# A nanobody against a DUF4406 domain, mutation by mutation

An isoleucine in a loop near the end of the target chain has much of this nanobody gathered around it, with side chains from CDR1, CDR3 and the framework all touching it. The target is a DUF4406 domain-containing protein from Gammaproteobacteria. None of these binders has been made or assayed: structures and outcomes alike are computed.

Target sequence: MARISRHKKVYIAGPMSGMVGENRREFHLAADVQRELGHVVLNPATLPAGLSEPEYMSICMPMLMCCDMIYLLDGWEDSNGAKAEYALAKKLGLLIVYQEGTDHEIALIGLGGRL

Starting nanobody: EVQLVESGGGLVQTGGSLRLSCTASGSISIFREMGWYRQVPGTQYELVAGITSRGRTKYEDSVKGRFTISRDNAKNTLYLQMNSLKPEDTGMYYCAGRDRLSYDDSWGQGTQVTVSS

The predicted pose of the binder on its target:
């Protein structure tokens, strides 16, 4: 039976470098929530440890480009990788959604389809 | 689909006040956040004020201290109290909300605010 779909393809973005476990637990928790909501999730925390930052970005940029939405975890603004992904998401016109309880949570309602 | 309808716009003198209302056709608890946006002629749309489901608020710098966003969940209504109005506040004001599950955006039709000198 085909699902009546309002789902998004969601890319999880946030800080990893210099954090406990590269913050992978927070990425996986967010991904689980998005899947429970019925969304398809592309999660960079599924990539193995040991890649360089350029190698991560080379893999993750195509992942982001396949998505409808970027989901920004707390602390994303302190991550160069997440800021680069944010800039690309903005240029591509993706939905930008912030994790609840962050300072950015409110600056998210897109204007694209309104006009 | 929850529909949003704005009201309360109009013509007001500089220094005056207006209260905008945005009434939803259903529960506003479905929105993870709601906000007021405006389009000033010749400019892009801008967020004026926003509020999360937990009550956290954010204001555009030029309106901070003059405007207050609030909501009444029992009445499914979002408010914008606008005080000390200036001619540069003139524009079309829109209510919007983002569904907490689908992330789809809902927008009202807008209400005109005109501030005369």
């Amino acid at each position: 039976m085909a699902r009546i779909s309002r789902h998004k393809k969601v890319y999880i973005a946030g800080p990893m470098s210099g954090m406990v476990g590269e913050n992978r637990r927070e990425f996986h928790l967010a991904a689980d929530v998005q899947r429970e909501l019925g969304h398809v999730v592309l999660n960079p925390a599924t990539l193995p440890a040991g890649l360089s930052e350029p190698e991560y970005m080379s893999i993750c940029m195509p992942m982001l480009m396949c998505c409808d939405m970027i989901y920004l975890l707390d602390g994303w603004e302190d991550s160069n990788g997440a800021k680069a992904e944010y800039a690309l998401a903005k240029k591509l016109g993706l939905l930008i959604v912030y994790q609840e309880g962050t300072d950015h949570e409110i600056a998210l309602i897109g204007l694209g389809g309104r006009l | 689909e929850v529909q949003l309808v704005e009201s309360g716009g109009g013509l007001v003198q500089t220094g005056g006040s207006l209260r905008l209302s945005c009434t939803a056709s259903g529960s506003i608890s479905i929105f993870r956040e709601m906000g007021w946006y405006r389009q000033v002629p010749g400019t892009q749309y801008e967020l004026v004020a926003g509020i999360t489901s937990r009550g956290r608020t954010k204001y555009e710098d030029s309106v901070k201290g003059r405007f207050t966003i609030s909501r009444d969940n029992a009445k499914n209504t979002l408010y914008l109290q606008m005080n000390s109005l200036k001619p540069e506040d003139t524009g079309m004001y829109y209510c919007a909300g983002r569904d907490r599950l689908s992330y789809d955006d809902s927008w009202g039709q807008g209400t005109q605010v005109t501030v005369s000198s």

Numbering is sequential along each chain, not an antibody scheme. Residues belong to the nanobody unless marked as the target's.

That isoleucine is target I109. Nearby, CDR2 lies along the same loop, around target I106, while Y103 of CDR3 rests against target Q34, H39, M69 and V97. Each mutant is built on the running best, initially the starting design, and compared with it.

## R32→N and E33→R

Computed binding goes down sharply. In CDR1, R32 hydrogen-bonds to the backbone of target Y98 and E33 touches target I109, but the mutant cannot be placed reliably. Asparagine may be too short for that bond, or arginine may crowd the loop.

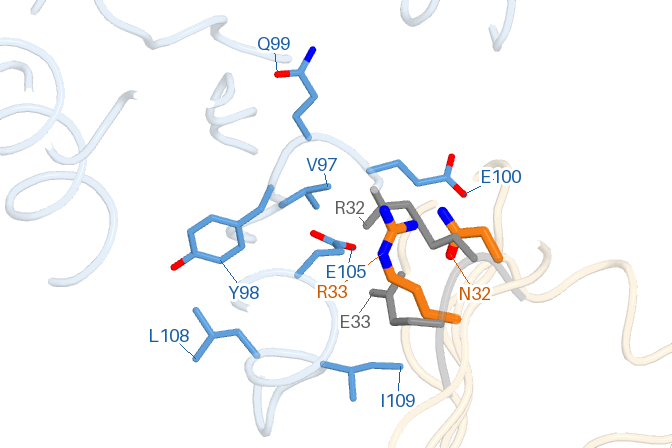
R32→N and E33→R near target Y98 and I109, with old side chains gray, new ones orange and target residues blue. The close-ups each come from a single predicted structure, whose polar contacts are dashed; a bond that most other predictions lack is treated as absent in the text.

## E33→D and Y103→W

The calculation strongly disfavors this pair. One mutation shortens the acid beside target I109; the other enlarges the ring that hydrogen-bonds to target Q34. Both preserve the general chemistry, and with no trustworthy pose the loss goes unexplained.

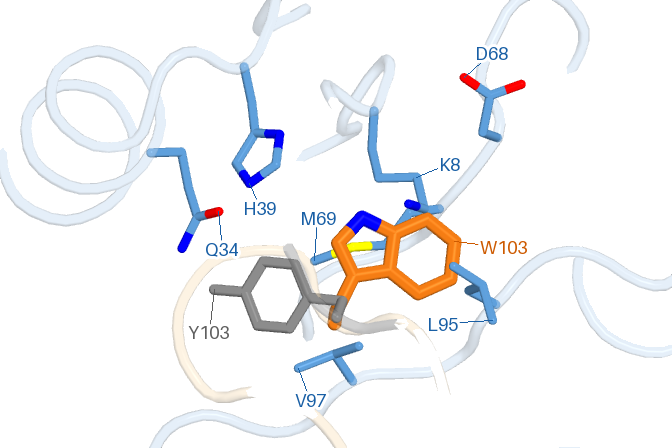
Y103→W, overlaid on the earlier pose, near target Q34, H39 and M69.

## E33→D and D105→S

The modelled interface deteriorates. Neither smaller side chain keeps a steady contact, so both let go of target I109, and D105's hydrogen bond to the target G110 backbone disappears. Trimming two neighbors at once probably leaves the isoleucine poorly covered.

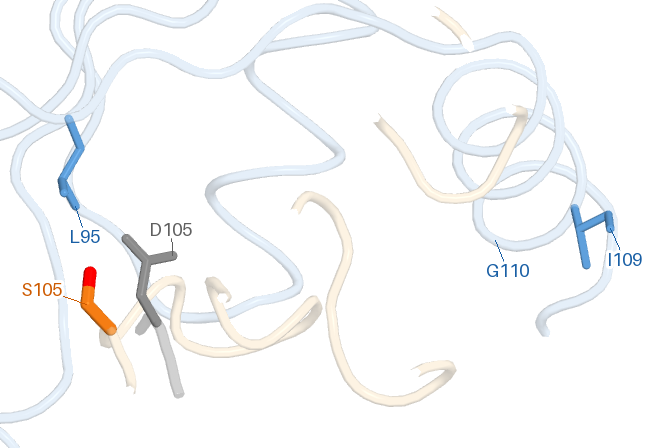
D105→S near target I109 and G110.

## K58→F and D105→W

Here computed binding drops steeply. K58 in CDR2 lies against target I106, and D105 against target I109. Aromatic rings look like natural partners for isoleucines, but no convincing complex emerges, perhaps for lack of room.

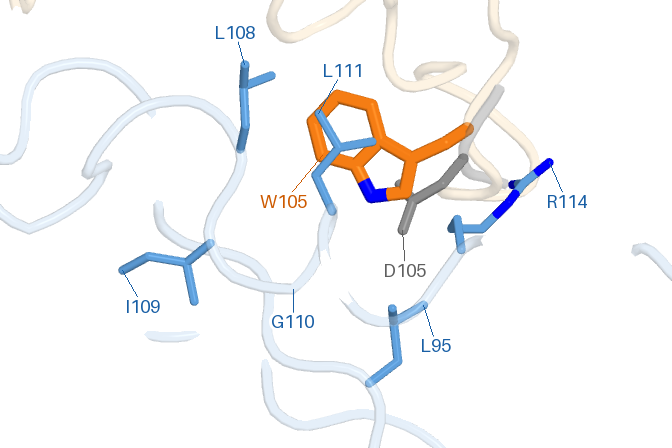
D105→W near target I109, G110 and L111.

## E33→D and R98→L

This mutant is favored by the calculation and becomes the running best. In CDR3, L98 gives up arginine's hydrogen bonds to the target I96 and L108 backbones and its contact with target I109, settling against target L95 instead. D33 also leaves target I109, touching target I106 and hydrogen-bonding to target H104 and the target A107 backbone.

Leucine suits a greasy neighbor, and removing the arginine may free the loop to meet D33, which made no steady contact alongside D105→S. The mutations may therefore work as a pair.

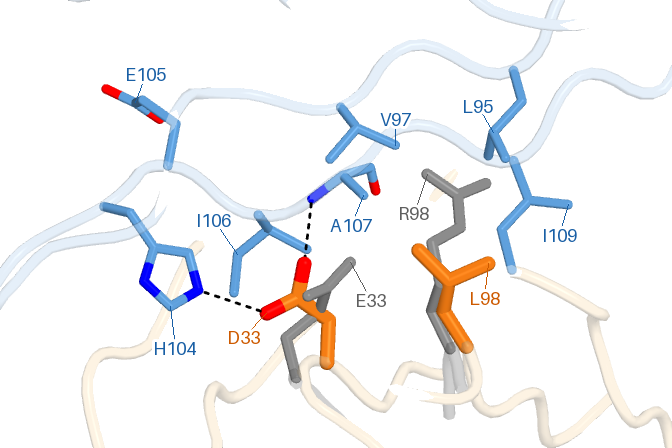
R98→L and E33→D near target L95, H104, I106 and A107.

## R32→Y and S102→W

The modelled interface deteriorates badly. R32 now hydrogen-bonds to target H104 as well as the target Y98 backbone, while S102 only grazes target R6, K8 and H39. With two rigid rings in these polar surroundings, the binder finds no dependable placement.

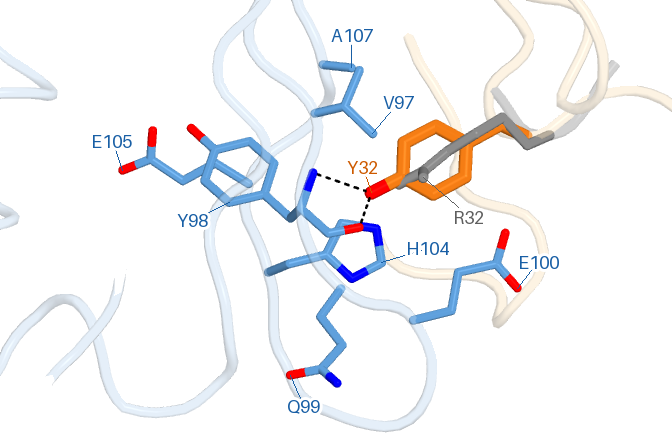
R32→Y near target Y98, E100 and H104.

## G50→Y and Y103→H

Computed binding falls a long way, and the pose becomes uncertain. G50 sits just beside target I106, where a tyrosine may not fit. Histidine offers less hydrophobic surface than Y103 for target M69, L95 and V97.

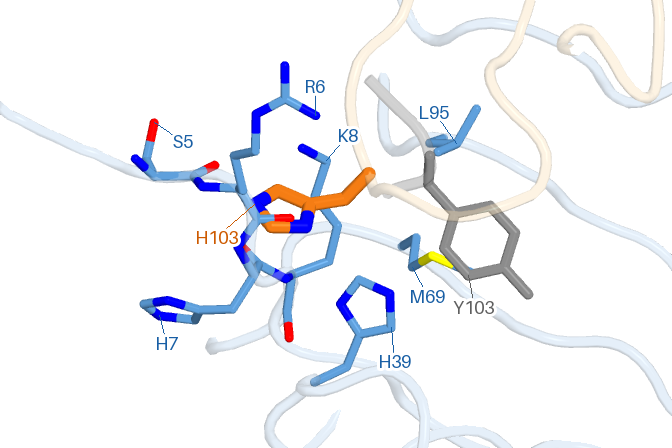
Y103→H, overlaid on the earlier pose, near target K8, H39 and M69.

## L98→F and S102→E

These mutations are heavily disfavored by the calculation. Phenylalanine could overfill L98's place against target L95. Glutamate might be expected to suit target R6 and K8, but there is no credible pose to show such a pairing.

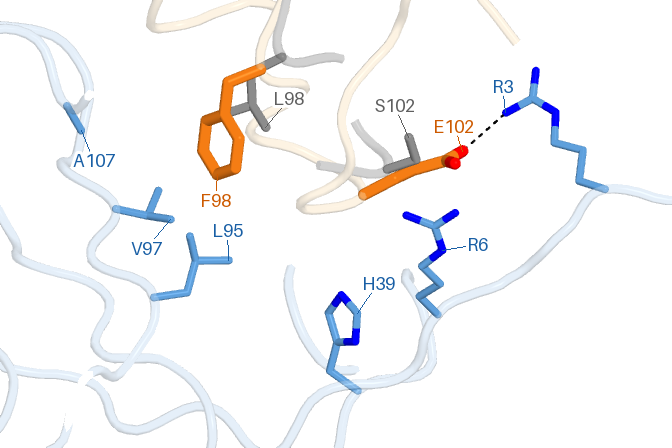
L98→F and S102→E near target R6, H39 and L95.

## L101→F and Y103→L

The modelled interface suffers greatly, leaving no reliable structure. L101 bonds to target H39 through its backbone, which phenylalanine could also do. That makes leucine at 103 the likelier culprit, since it has neither a broad ring nor a hydrogen-bonding group for target Q34.

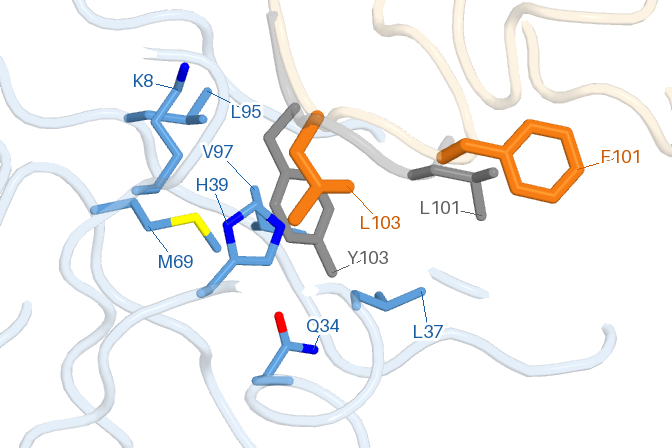
L101→F and Y103→L, overlaid on the earlier pose, near target Q34, L37 and H39.

## I51→T and R100→K

Computed binding goes down. I51 only brushes target I106, whereas R100 forms a salt bridge with target E100, and neither replacement holds a lasting contact. Lysine keeps the charge but may lack the reach.

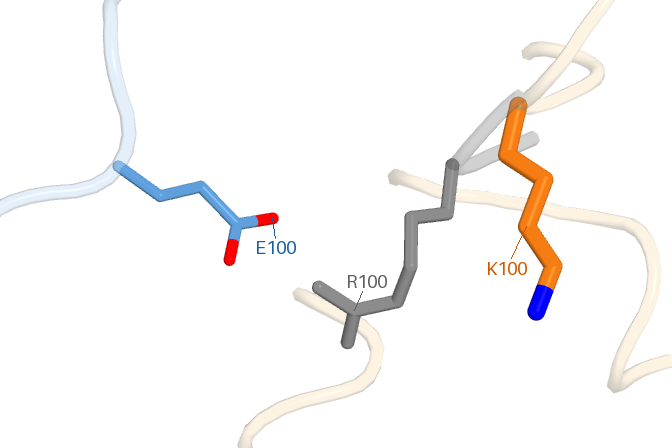
R100→K near target E100.

## T52→I and Y103→I

The calculation disfavors this mutant by a wide margin and cannot place it with confidence. T52 fits against target H104 and I106, where isoleucine adds bulk. At 103, an aliphatic side chain again replaces the ring and its bond to target Q34.

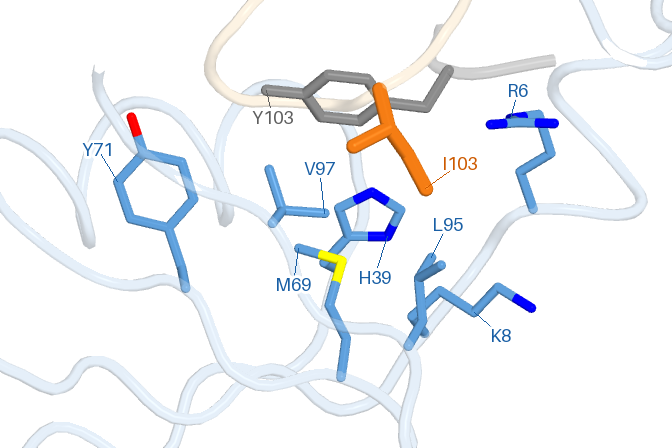
Y103→I near target H39, M69 and V97.

## I51→G and D104→F

A large fall in computed binding follows, with no settled pose. Phenylalanine cannot reproduce D104's salt bridges to target R6 and K8. Glycine at 51 sacrifices little direct contact but may loosen CDR2.

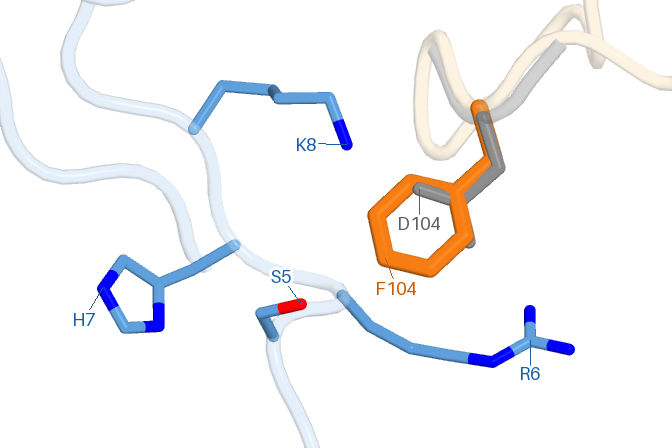
D104→F, overlaid on the earlier pose, near target R6 and K8.

## R32→K and D33→I

The modelled interface deteriorates severely, and the binder's position is unresolved. Isoleucine's side chain cannot make D33's hydrogen bonds to target H104 and A107. Lysine may also struggle to span target Y98 and H104 as arginine does.

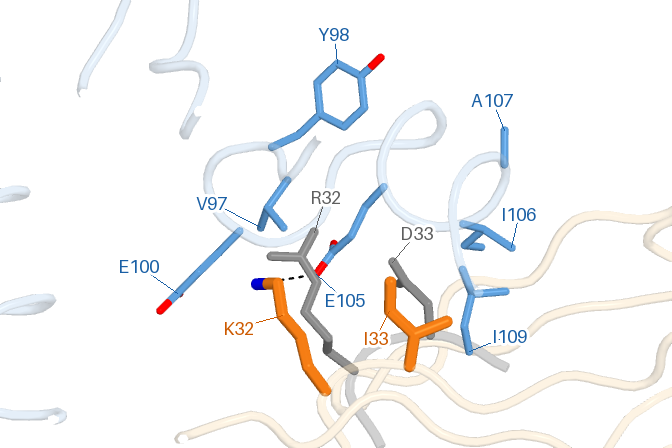
R32→K and D33→I near target Y98, I106 and A107.

## L101→R and Y103→W

Computed binding goes up, making this the new running best. R101 keeps the backbone bond to target H39 and adds contact with target L37, presumably through its long aliphatic stem. W103 still hydrogen-bonds to target Q34 and lies against target K8, H39, M69 and V97, though no longer L95. Elsewhere, R32 now rests against target H104.

Tryptophan supplies both a broad face and a hydrogen-bond donor. Yet it also appeared in a strongly disfavored mutant earlier, so its value may depend on its neighbors.

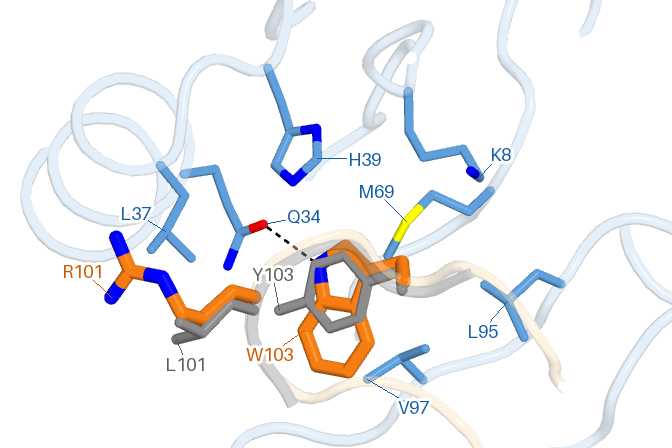
L101→R and Y103→W near target Q34, L37, H39 and M69.

## S102→D and D104→E

This pair is strongly disfavored by the calculation. D102 trades serine's backbone bond to target K8 for a salt bridge with target R3, and E104 keeps the bridge to target K8. However, R32 and D33 lose contacts with target H104, and Y37 slips off target I109. The binder seems to shift at a cost the extra bridge cannot repay.

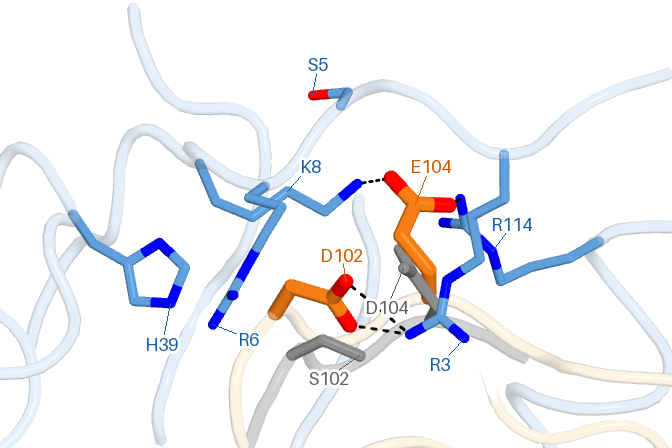
S102→D and D104→E near target R3, R6 and K8.

## D33→T and R101→M

Computed binding plunges, and no clear pose remains. Methionine could plausibly cover target L37 as R101 does. Suspicion falls more on threonine, which lacks the carboxylate D33 offers to target H104 and A107.

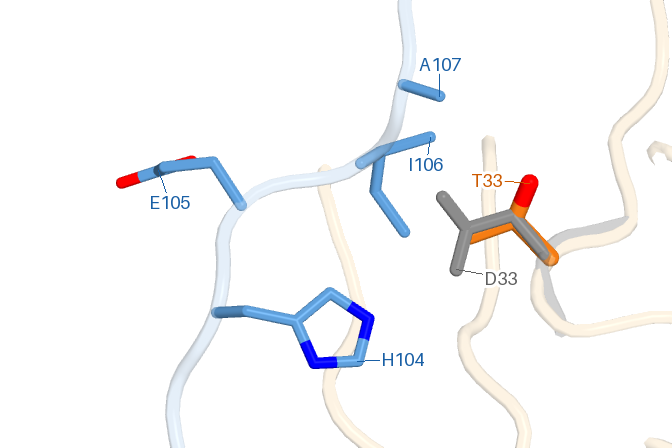
D33→T, overlaid on the earlier pose, near target H104, I106 and A107.

## S102→T and W103→Y

The modelled interface deteriorates markedly. T102 retains the backbone bond to target K8, and Y103 makes tryptophan's contacts while also touching target L95. R32 comes away from target H104, but the contacts do not explain so large a drop.

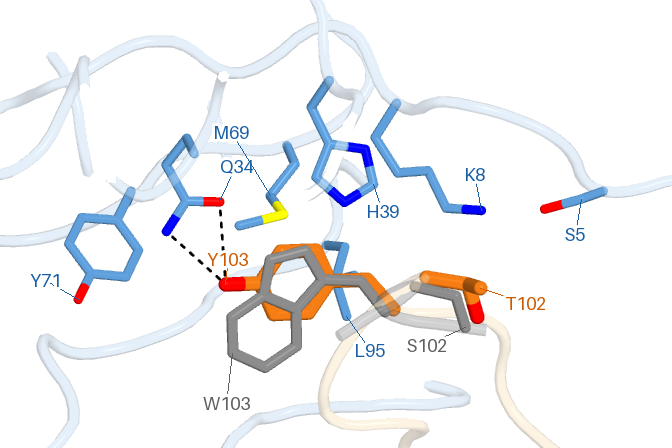
S102→T and W103→Y near target K8, Q34, H39 and M69.

## D33→E and D104→N

The calculation comes down heavily against this mutant. E33 still reaches target I106 and A107 but loses the bond to target H104, from which R32 and T52 also separate. N104 reduces the salt bridge with target K8 to a hydrogen bond. Both length at 33 and charge at 104 may matter.

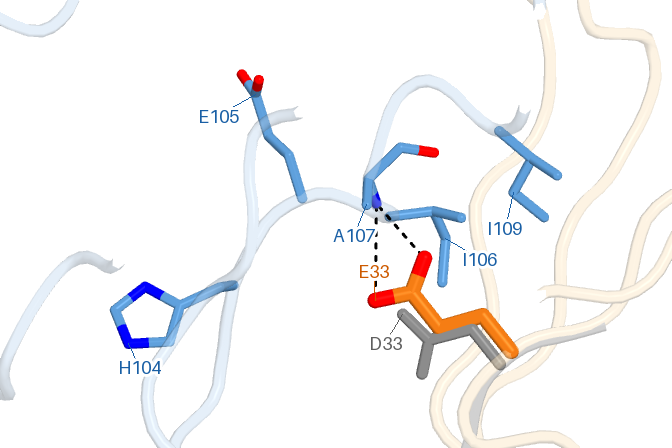
D33→E near target H104, I106 and A107.

## R54→S and D105→I

Computed binding declines. S54 loses arginine's faint contact with target G101 and T102, and I105 touches target I109 just as aspartate did. Meanwhile, R32 and D33 lose contacts with target H104, and R56 swaps its salt bridge to target E105 for a bond to the target T102 backbone. Those indirect losses may explain the result.

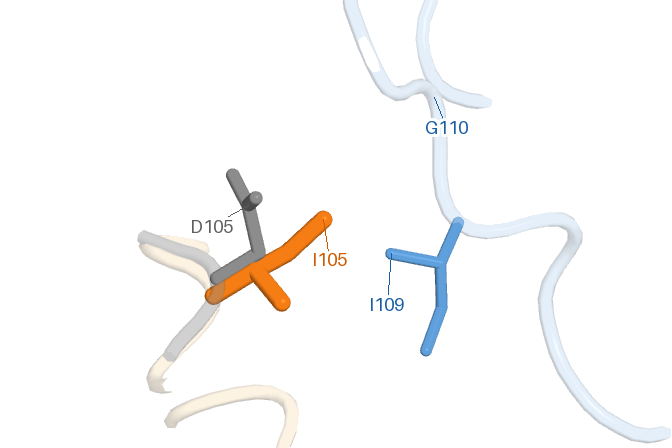
D105→I near target I109 and G110.

## What this target wants

The best design overall carries E33→D, R98→L, L101→R and Y103→W. Its interface is confidently modelled, and its predicted binding is far better than the starting design's.

Final nanobody: EVQLVESGGGLVQTGGSLRLSCTASGSISIFRDMGWYRQVPGTQYELVAGITSRGRTKYEDSVKGRFTISRDNAKNTLYLQMNSLKPEDTGMYYCAGLDRRSWDDSWGQGTQVTVSS

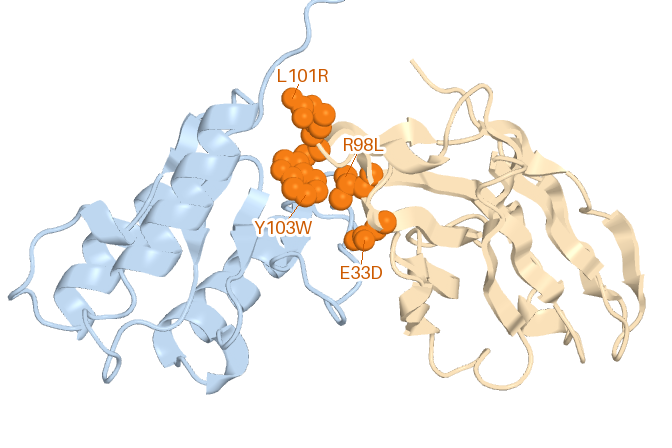
The final complex, with the target pale blue, the binder pale orange and side chains that differ from the start as orange spheres.

Because mutations came in pairs, individual preferences remain inferences. Along the target's loop, the predictions favor a short acid at 33, with R32 and T52 joining it around target H104, and R56 paired with target E105. Y37, D105 and W107 cover target I109, and K58 lies against target I106.

In CDR3, they favor leucine at 98 against target L95, arginine at 101 along target L37, and serine at 102 and aspartate at 104 facing target K8. Position 103 calls for a large aromatic that can hydrogen-bond to target Q34, with tryptophan preferred in the final setting.

The predictions argue against smaller or aliphatic residues at 103, new rings at 50, 58, 98, 102 or 105, removing the charge at 104, and changes that pull CDR1 away from target H104.